# Nanobody mutations against alkylhydroperoxidase

The target was alkylhydroperoxidase from Actinomycetes.

Target sequence: MSRLNIAEAAPASYQALIRSQRAVHDSPLDNALCELVKIRVSQLNGCLFCIDMHTTQARRDGESEQRLHHLAAWHESPLYDERERAALAYAEAVTRCENVGDAQWADLRARFPAEEELGHLVLQVALINALNRLAVPLRTEPLLGSPMA

Starting nanobody: AVQLQASGGGFVQPGGSLRLSCAASGFTFSSYIMGWFRQAPGKEREFVSAIVDSEGTVYYADSVKGRFTISRDNSKNTVYLQMNSLRAEDTATYYCAADKDFFFILIYPDLVEYWGQGTQVTVSS

Here is the predicted structure of the unmutated complex.
Amino acid sequence: MSRLNIAEAAPASYQALIRSQRAVHDSPLDNALCELVKIRVSQLNGCLFCIDMHTTQARRDGESEQRLHHLAAWHESPLYDERERAALAYAEAVTRCENVGDAQWADLRARFPAEEELGHLVLQVALINALNRLAVPLRTEPLLGSPMA
Amino acid sequence: AVQLQASGGGFVQPGGSLRLSCAASGFTFSSYIMGWFRQAPGKEREFVSAIVDSEGTVYYADSVKGRFTISRDNSKNTVYLQMNSLRAEDTATYYCAADKDFFFILIYPDLVEYWGQGTQVTVSS
């Protein structure tokens, strides 16, 4: 059961947060990459609502079941390219409150040389953490999807 | 100009059936997630159903599960809502909506990209 309806309790602040997510969605940053990042961060934060929603979105966007299943252990999977691996590593470090060292940052920058893409990746990681940290403690329940009959 | 035109509403007795249609134009239909919402007089607009793609996942509000079926035909740019076993509490104006991102359809429909004008469904004896 949800503990608080955040959209009703703090509508202006919540709307501002959601508009930022809309801006990232509409940015040049690849949305398929963003979905991987959002799922991985949601796994780390234990946000079932966000995992369900974003895996549904990823499947719609053509993401494979195998890549989704491997994501929790992406380090050991050969199915992710170097941009994806750099983004996931960054997202994990930020989510775990670990230092993002200069070598890691330089690698991320080399994989995302267009600064607009890099800026939106940084924002996406911050935003999904914020959304997870609303949904989990407020106990937002997922609306479960089903296959078409 | 983008248009979502809902149709198929009407008057029906309890236990009856209706099929709503929503014809879309002005955007690449297959790239959009389609949803149905409803609003009864004096009540907030509420989620009814969403369809992510033509072969994929569908979502239903608990109040309509087992009675309503959503489907889409990308060749006709149309989403459908088959409503069976209709009840008085299903009386509402039904609206279709479209967004590329499922998050907005489920979480914050006020920011959903496109809305239709609605079609009236009245269930009464």
């Amino acid at each position: 059961m949800s503990r608080l309806n955040i959209a009703e309790a703090a509508p202006a602040s919540y709307q501002a947060l959601i508009r930022s997510q809309r801006a990232v969605h509409d940015s040049p940053l690849d949305n398929a990459l963003c979905e991987l990042v959002k799922i991985r961060v949601s796994q780390l934060n234990g946000c079932l609502f966000c995992i369900d929603m974003h895996t549904t979105q990823a499947r719609r966007d053509g993401e494979s079941e195998q890549r989704l299943h491997h994501l929790a252990a992406w380090h050991e999977s050969p199915l992710y390219d170097e941009r994806e691996r750099a983004a996931l590593a960054y997202a994990e470090a930020v989510t775990r409150c670990e230092n993002v060292g200069d070598a890691q940052w330089a690698d991320l920058r080399a994989r995302f040389p267009a600064e607009e893409e890099l800026g939106h990746l940084v924002l996406q990681v911050a935003l999904i953490n914020a959304l997870n940290r609303l949904a989990v403690p407020l106990r937002t329940e997922p609306l479960l999807g089903s296959p078409m009959a | 100009a983008v248009q979502l035109q809902a149709s198929g509403g009407g008057f029906v007795q309890p236990g009856g059936s209706l099929r709503l249609s929503c014809a879309a134009s002005g955007f690449t239909f297959s790239s959009y997630i389609m949803g149905w919402f409803r609003q009864a007089p004096g009540k907030e607009r509420e989620f009814v159903s969403a369809i992510v793609d033509s072969e994929g996942t569908v979502y239903y509000a608990d109040s309509v599960k087992g009675r309503f079926t959503i489907s889409r035909d990308n060749s006709k740019n149309t989403v459908y809502l088959q409503m069976n076993s209709l009840r008085a509490e299903d009386t509402a104006t039904y609206y279709c909506a479209a967004d590329k991102d499922f998050f907005f359809i489920l979480i914050y429909p006020d920011l959903v990209e496109y809305w239709g004008q609605g079609t009236q469904v009245t269930v009464s004896s």

All structures and binding changes here were computed, and none was checked by experiment.

## Step 1: K100I

The CDR3 variant K100I was set against the reference (the best design so far, here the starting nanobody), and its predicted binding was inferior. Lys100 had hydrogen-bonded to target Gln57 through its backbone. Isoleucine has the same backbone groups, and the variant could not be placed reliably on the target, so the contacts did not explain the loss.

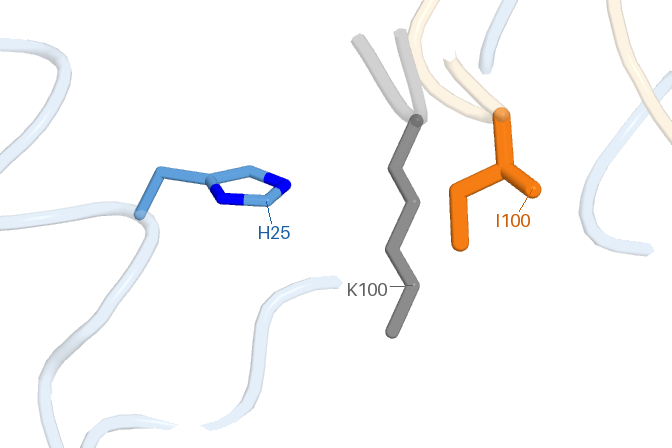
K100I near target His25, with the old side chain in gray, the new one in orange and the target in blue. Only one of the repeated predictions is pictured each time, with dashes for its possible hydrogen bonds; some don't hold up in repeat predictions, and the text doesn't count them.

## Step 2: F104E

With F104E in CDR3, the nanobody was predicted to bind more weakly than the reference. Phe104 had rested against target Ile18, Gln21 and Arg22, while the variant gave no trustworthy model of the complex. This helical patch probably needs a broad nonpolar surface, which glutamate cannot supply even with an arginine nearby.

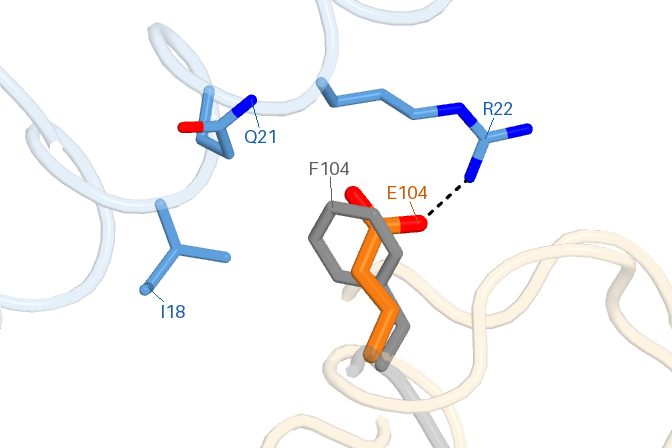
F104E with target Ile18, Gln21 and Arg22.

## Step 3: V58W

V58W in CDR2 left the modelled hold on the target looser. Val58 had made a backbone-to-backbone hydrogen bond with target Ser146 and leaned on target Met148. The variant's binding geometry was uncertain, but tryptophan may be too bulky where the two backbones run so close.

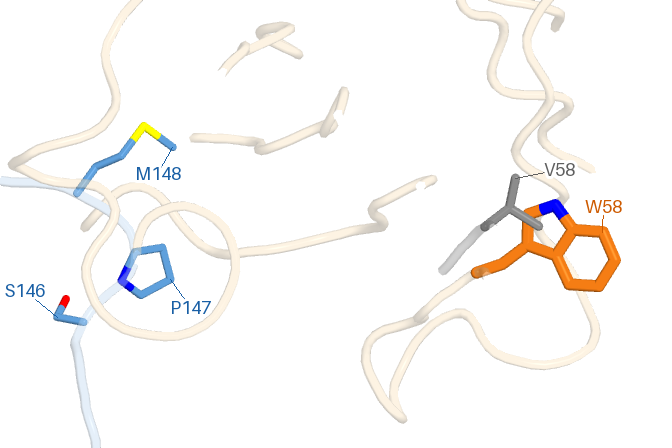
V58W with target Ser146, Pro147 and Met148.

## Step 4: F103M

F103M in CDR3 seemed not to matter for predicted binding, and it was not kept. Phe103 had contacted target Ile18, Met53 and Leu131, whereas methionine reached target Gln21 and Met53. In this background, a flexible hydrophobic chain could apparently stand in for the ring.

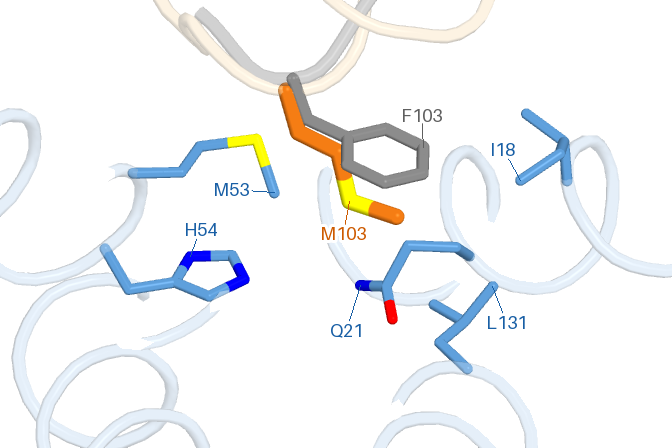
F103M with target Ile18, Gln21, Met53, His54 and Leu131.

## Step 5: E55F

In the CDR2 variant E55F, computed binding was about as strong as in the reference, which stayed unchanged. Glu55 had only grazed target Met148, and phenylalanine found no lasting contact. The position probably lay too far toward the rim for either a charge or a ring to count.

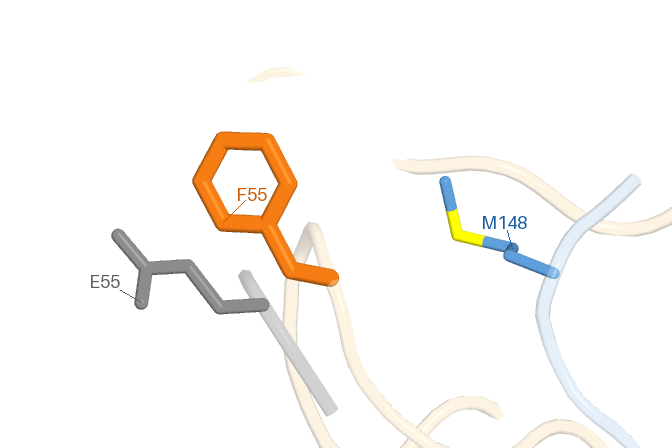
E55F beside target Met148.

## Step 6: V52L

V52L in CDR2 reinforced the predicted interaction, and this variant became the reference. Val52 had sat against target Thr56 and Arg60, yet leucine only brushed Thr56.

Elsewhere, binder Phe102 gained packing against target Met53 and Gln57, and binder Leu106 reached target Leu143. Binder Tyr59 lost both its hydrogen bond and its packing with target Thr56. The benefit may therefore have come from a resettling of CDR3 more than from the leucine's own contacts.

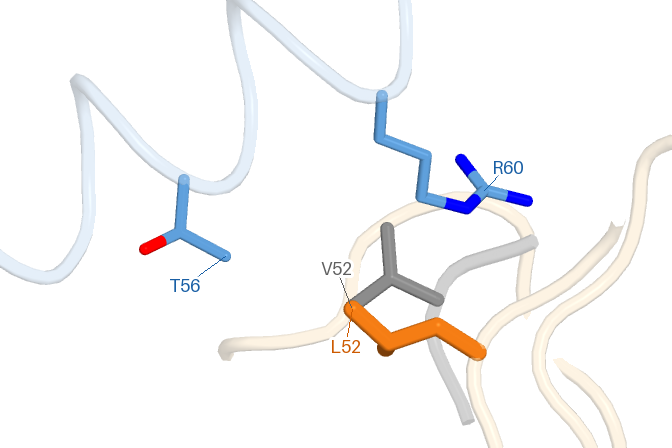
V52L with target Thr56 and Arg60.

## Step 7: T57A and Y59L

When the CDR2 pair T57A and Y59L was set against the reference, predicted binding was far inferior. Binder Thr57 had covered target Gly145 and Ser146, and binder Tyr59 had lain along target Leu143, Leu144 and Gly145. No dependable complex emerged. Shrinking both side chains plausibly stripped support from this target loop, though their shares of the damage could not be separated.

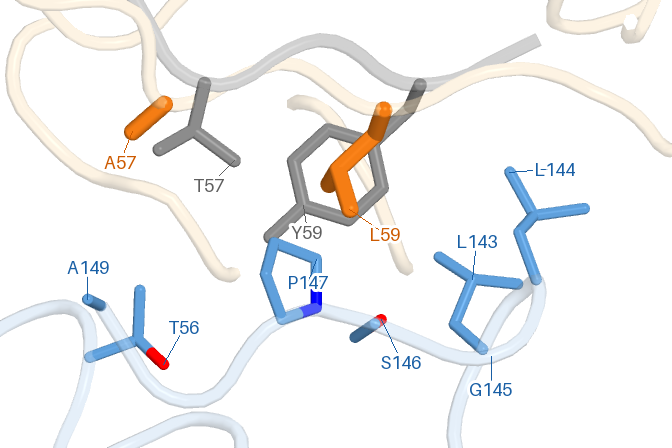
T57A and Y59L with target Thr56 and the target loop around Leu143 to Pro147.

## Step 8: Y32T

The nanobody carrying Y32T in CDR1 was expected to bind more weakly than the reference. Tyrosine and threonine both made only glancing contact with target Arg60, so the interface offered no explanation. The ring may have helped shape the nanobody's own loops.

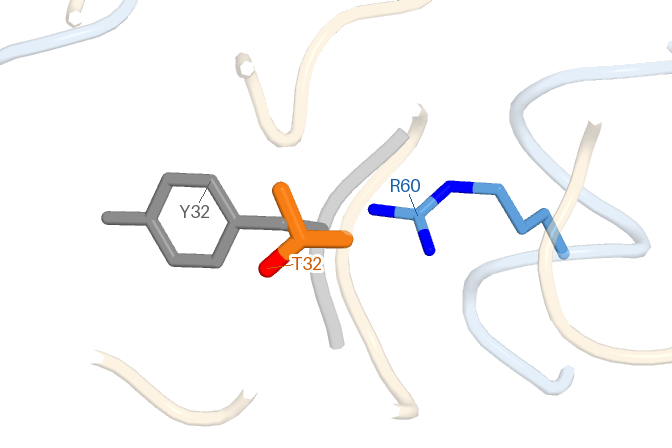
Y32T beside target Arg60.

## Step 9: L111A

L111A in CDR3 left the predicted hold about as it was, and the reference kept leucine. Alanine gave up the packing against target Ile18 and Arg19 but preserved the backbone hydrogen bond to target Arg22, while binder Phe103 picked up target His54. The backbone bond may matter more here than the side chain's reach.

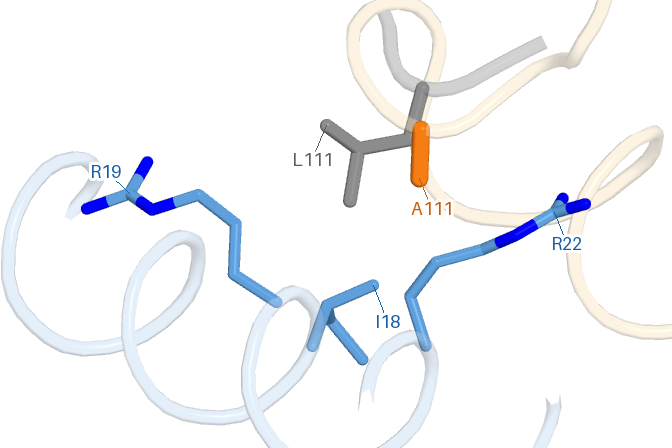
L111A with target Ile18, Arg19 and Arg22.

## Step 10: D53E and Y59N

D53E and Y59N, both in CDR2, seemed to hurt predicted binding badly. Binder Asp53 had had no stable partner on the target, whereas binder Tyr59 had spanned target Leu143 to Gly145. The variant could not be positioned with confidence. As in step 7, a large loss accompanied removal of the tyrosine, making it the likelier cause, although it was never mutated alone.

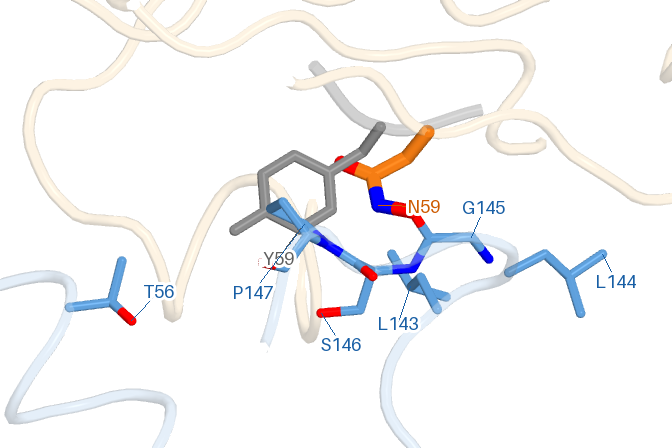
Y59N with target Thr56 and Leu143 to Pro147.

## Step 11: F102L

In the CDR3 variant F102L, modelled binding was stronger than in the reference, and the mutation was carried forward alongside V52L. Leucine retained the packing against target Met53 and Thr56 and the backbone hydrogen bond to target Gln57, shedding only the packing against that glutamine. A smaller hydrophobe may fit this helix more comfortably, but no new contact accounted for the gain.

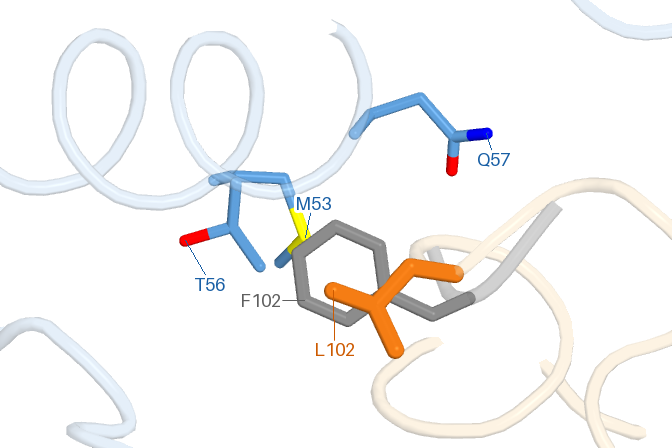
F102L with target Met53, Thr56 and Gln57.

## Step 12: L52V and F103M

Together, the CDR2 reversion L52V and the CDR3 mutation F103M undermined the predicted interaction. Leu52 had by now settled against target Arg60, and valine added target Thr56. Met103 kept target Met53 but traded target Ile18 for Gln21.

Other gains, including a hydrogen bond from binder Tyr59 to target Asp52, evidently did not compensate. Either mutation could have contributed to the loss.

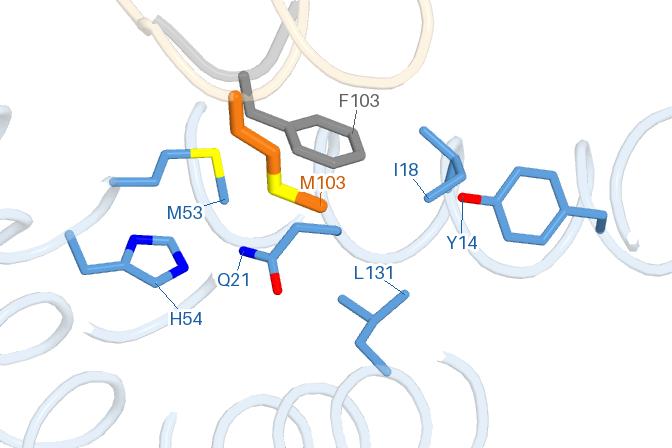
F103M among target Tyr14, Ile18, Gln21, Met53 and Leu131.

## Step 13: I33P and F103L

Set against the reference, the variant with I33P in CDR1 and F103L in CDR3 was far inferior in computed binding. Pro33 still met target Arg60, as isoleucine had. Leu103, however, lost target Ile18 and only skimmed target Gln21 and Met53, and binder Leu102 lost Met53 too.

Thinner hydrophobic coverage was one plausible cause. Proline might also have strained CDR1, so neither mutation could be singled out.

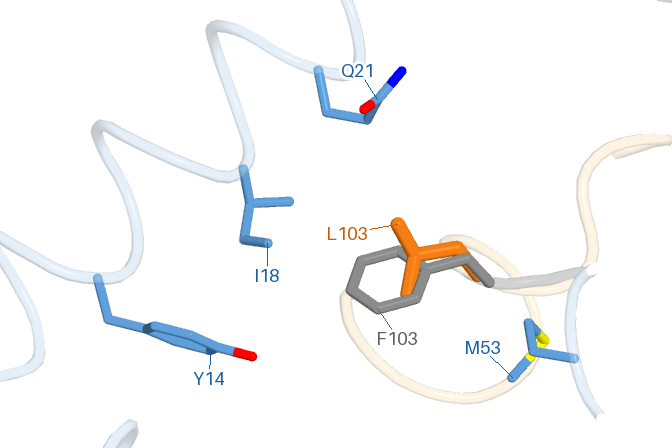
F103L with target Tyr14, Ile18, Gln21 and Met53.

## Step 14: F103M

Evaluated alone on the current reference, F103M gave a nanobody predicted to bind more weakly. Methionine again exchanged target Ile18 for Gln21, and its CDR3 neighbor Leu102 lost contact with target Met53. New hydrogen bonds to target Arg60 and His25 did not rescue it.

The same mutation had been neutral in step 4, when the binder had Val52 and Phe102. The ring at 103 may have become more important once the adjacent ring was gone.

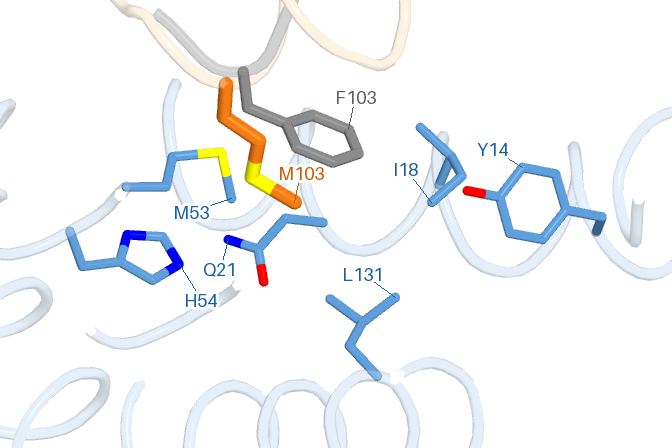
F103M with target Ile18, Gln21, Met53 and their neighbors.

## Step 15: Y32W and I33W

Y32W and I33W in CDR1 left the predicted hold looser. Tyr32 had been making a backbone hydrogen bond to target Arg60, which Trp32 merely brushed. Position 33 moved off that arginine to lie against target Thr56 and hydrogen-bond with target Gln57.

Although binder Tyr59 also gained hydrogen bonds, the reduced engagement of target Arg60, or crowding by two large rings, may have cost more.

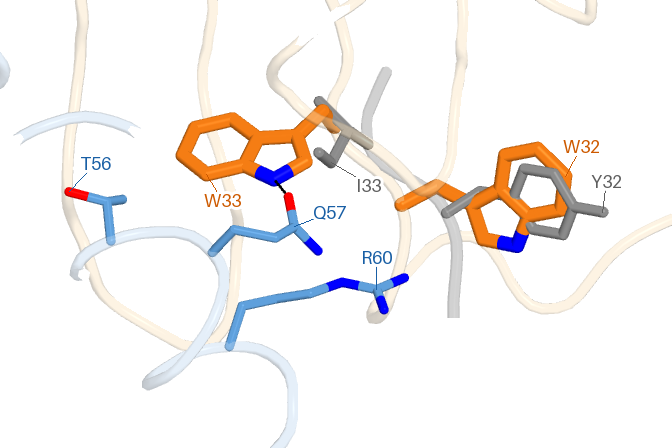
Y32W and I33W with target Thr56, Gln57 and Arg60.

## Step 16: L52V and Y108G

L52V in CDR2 with Y108G in CDR3 seemed to help predicted binding, and both entered the reference. Val52 kept the packing against target Arg60 and added a backbone hydrogen bond to it. Tyr108 had contacted target Tyr14, Gln15 and Ile18, with a hydrogen bond to Gln15, while glycine hardly reached Ile18.

Binder Phe47 replaced binder Leu106 against target Leu143, and binder Thr57 and Tyr59 re-engaged target Thr56. Removing the ring may have let the nanobody seat better, but neither mutation was tested alone in this background.

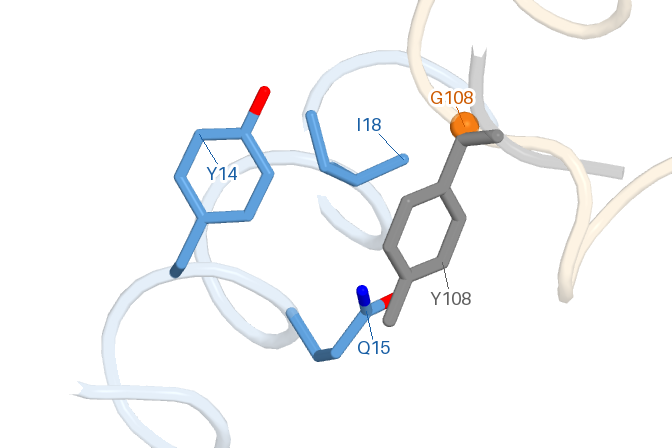
Y108G with target Tyr14, Gln15 and Ile18.

## Step 17: S54L and L111I

In the variant with S54L in CDR2 and L111I in CDR3, predicted binding was weaker than in the reference. Position 54 stayed in marginal contact with target Met148. Ile111 kept leucine's contacts with target Ile18, Arg19 and Arg22, and even added packing against Arg22. The contacts did not explain the loss, though an exposed leucine at 54 or awkward β-branching at 111 could have contributed.

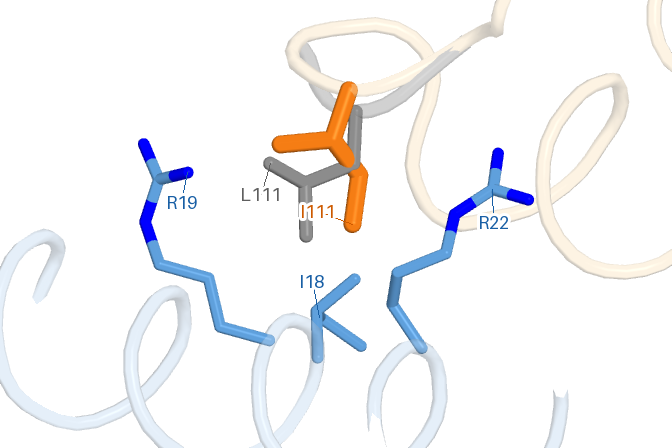
L111I with target Ile18, Arg19 and Arg22.

## What this target wants from a binder

The best design came from step 16. It differed from the starting nanobody only by F102L and Y108G, yet its predicted binding was far better, and its interface was modelled with confidence.

Final nanobody: AVQLQASGGGFVQPGGSLRLSCAASGFTFSSYIMGWFRQAPGKEREFVSAIVDSEGTVYYADSVKGRFTISRDNSKNTVYLQMNSLRAEDTATYYCAADKDLFFILIGPDLVEYWGQGTQVTVSS

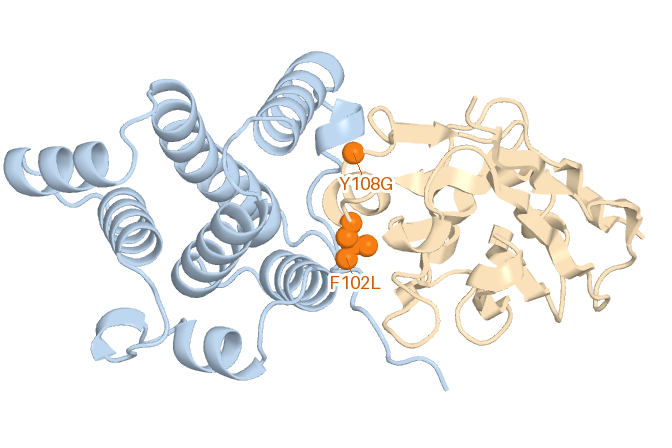
The final complex, with the target in pale blue, the nanobody in pale orange and the changes from the start, F102L and Y108G, as orange spheres.

The predictions favor a hydrophobic CDR3 across the target helices bearing Ile18 and Met53. On the binder, that means leucine at 102 and phenylalanine at 103 and 104, with Leu106 and Ile107 covering target Phe49 and Met53. Binder position 108 can be glycine, at least alongside Val52.

Around this core, the models favor polar anchors. Binder Asp99 forms a salt bridge with target Arg22, and the binder backbone hydrogen-bonds to target Arg22, Gln57 and Arg60. Along the target loop from Leu143 to Met148, they favor close backbone pairing with CDR2, a compact Val58 and, judging from paired mutations, an aromatic Tyr59.

The predictions argue against glutamate at binder position 104, tryptophan at 58, isoleucine at 100, threonine at 32, paired tryptophans in CDR1, and giving up the ring at 103 once 102 is leucine. Positions 55 and 111 tolerated phenylalanine and alanine respectively, without benefit. Extra contacts alone were a poor guide to predicted binding, and a mutation that was harmless in one background could be costly in another.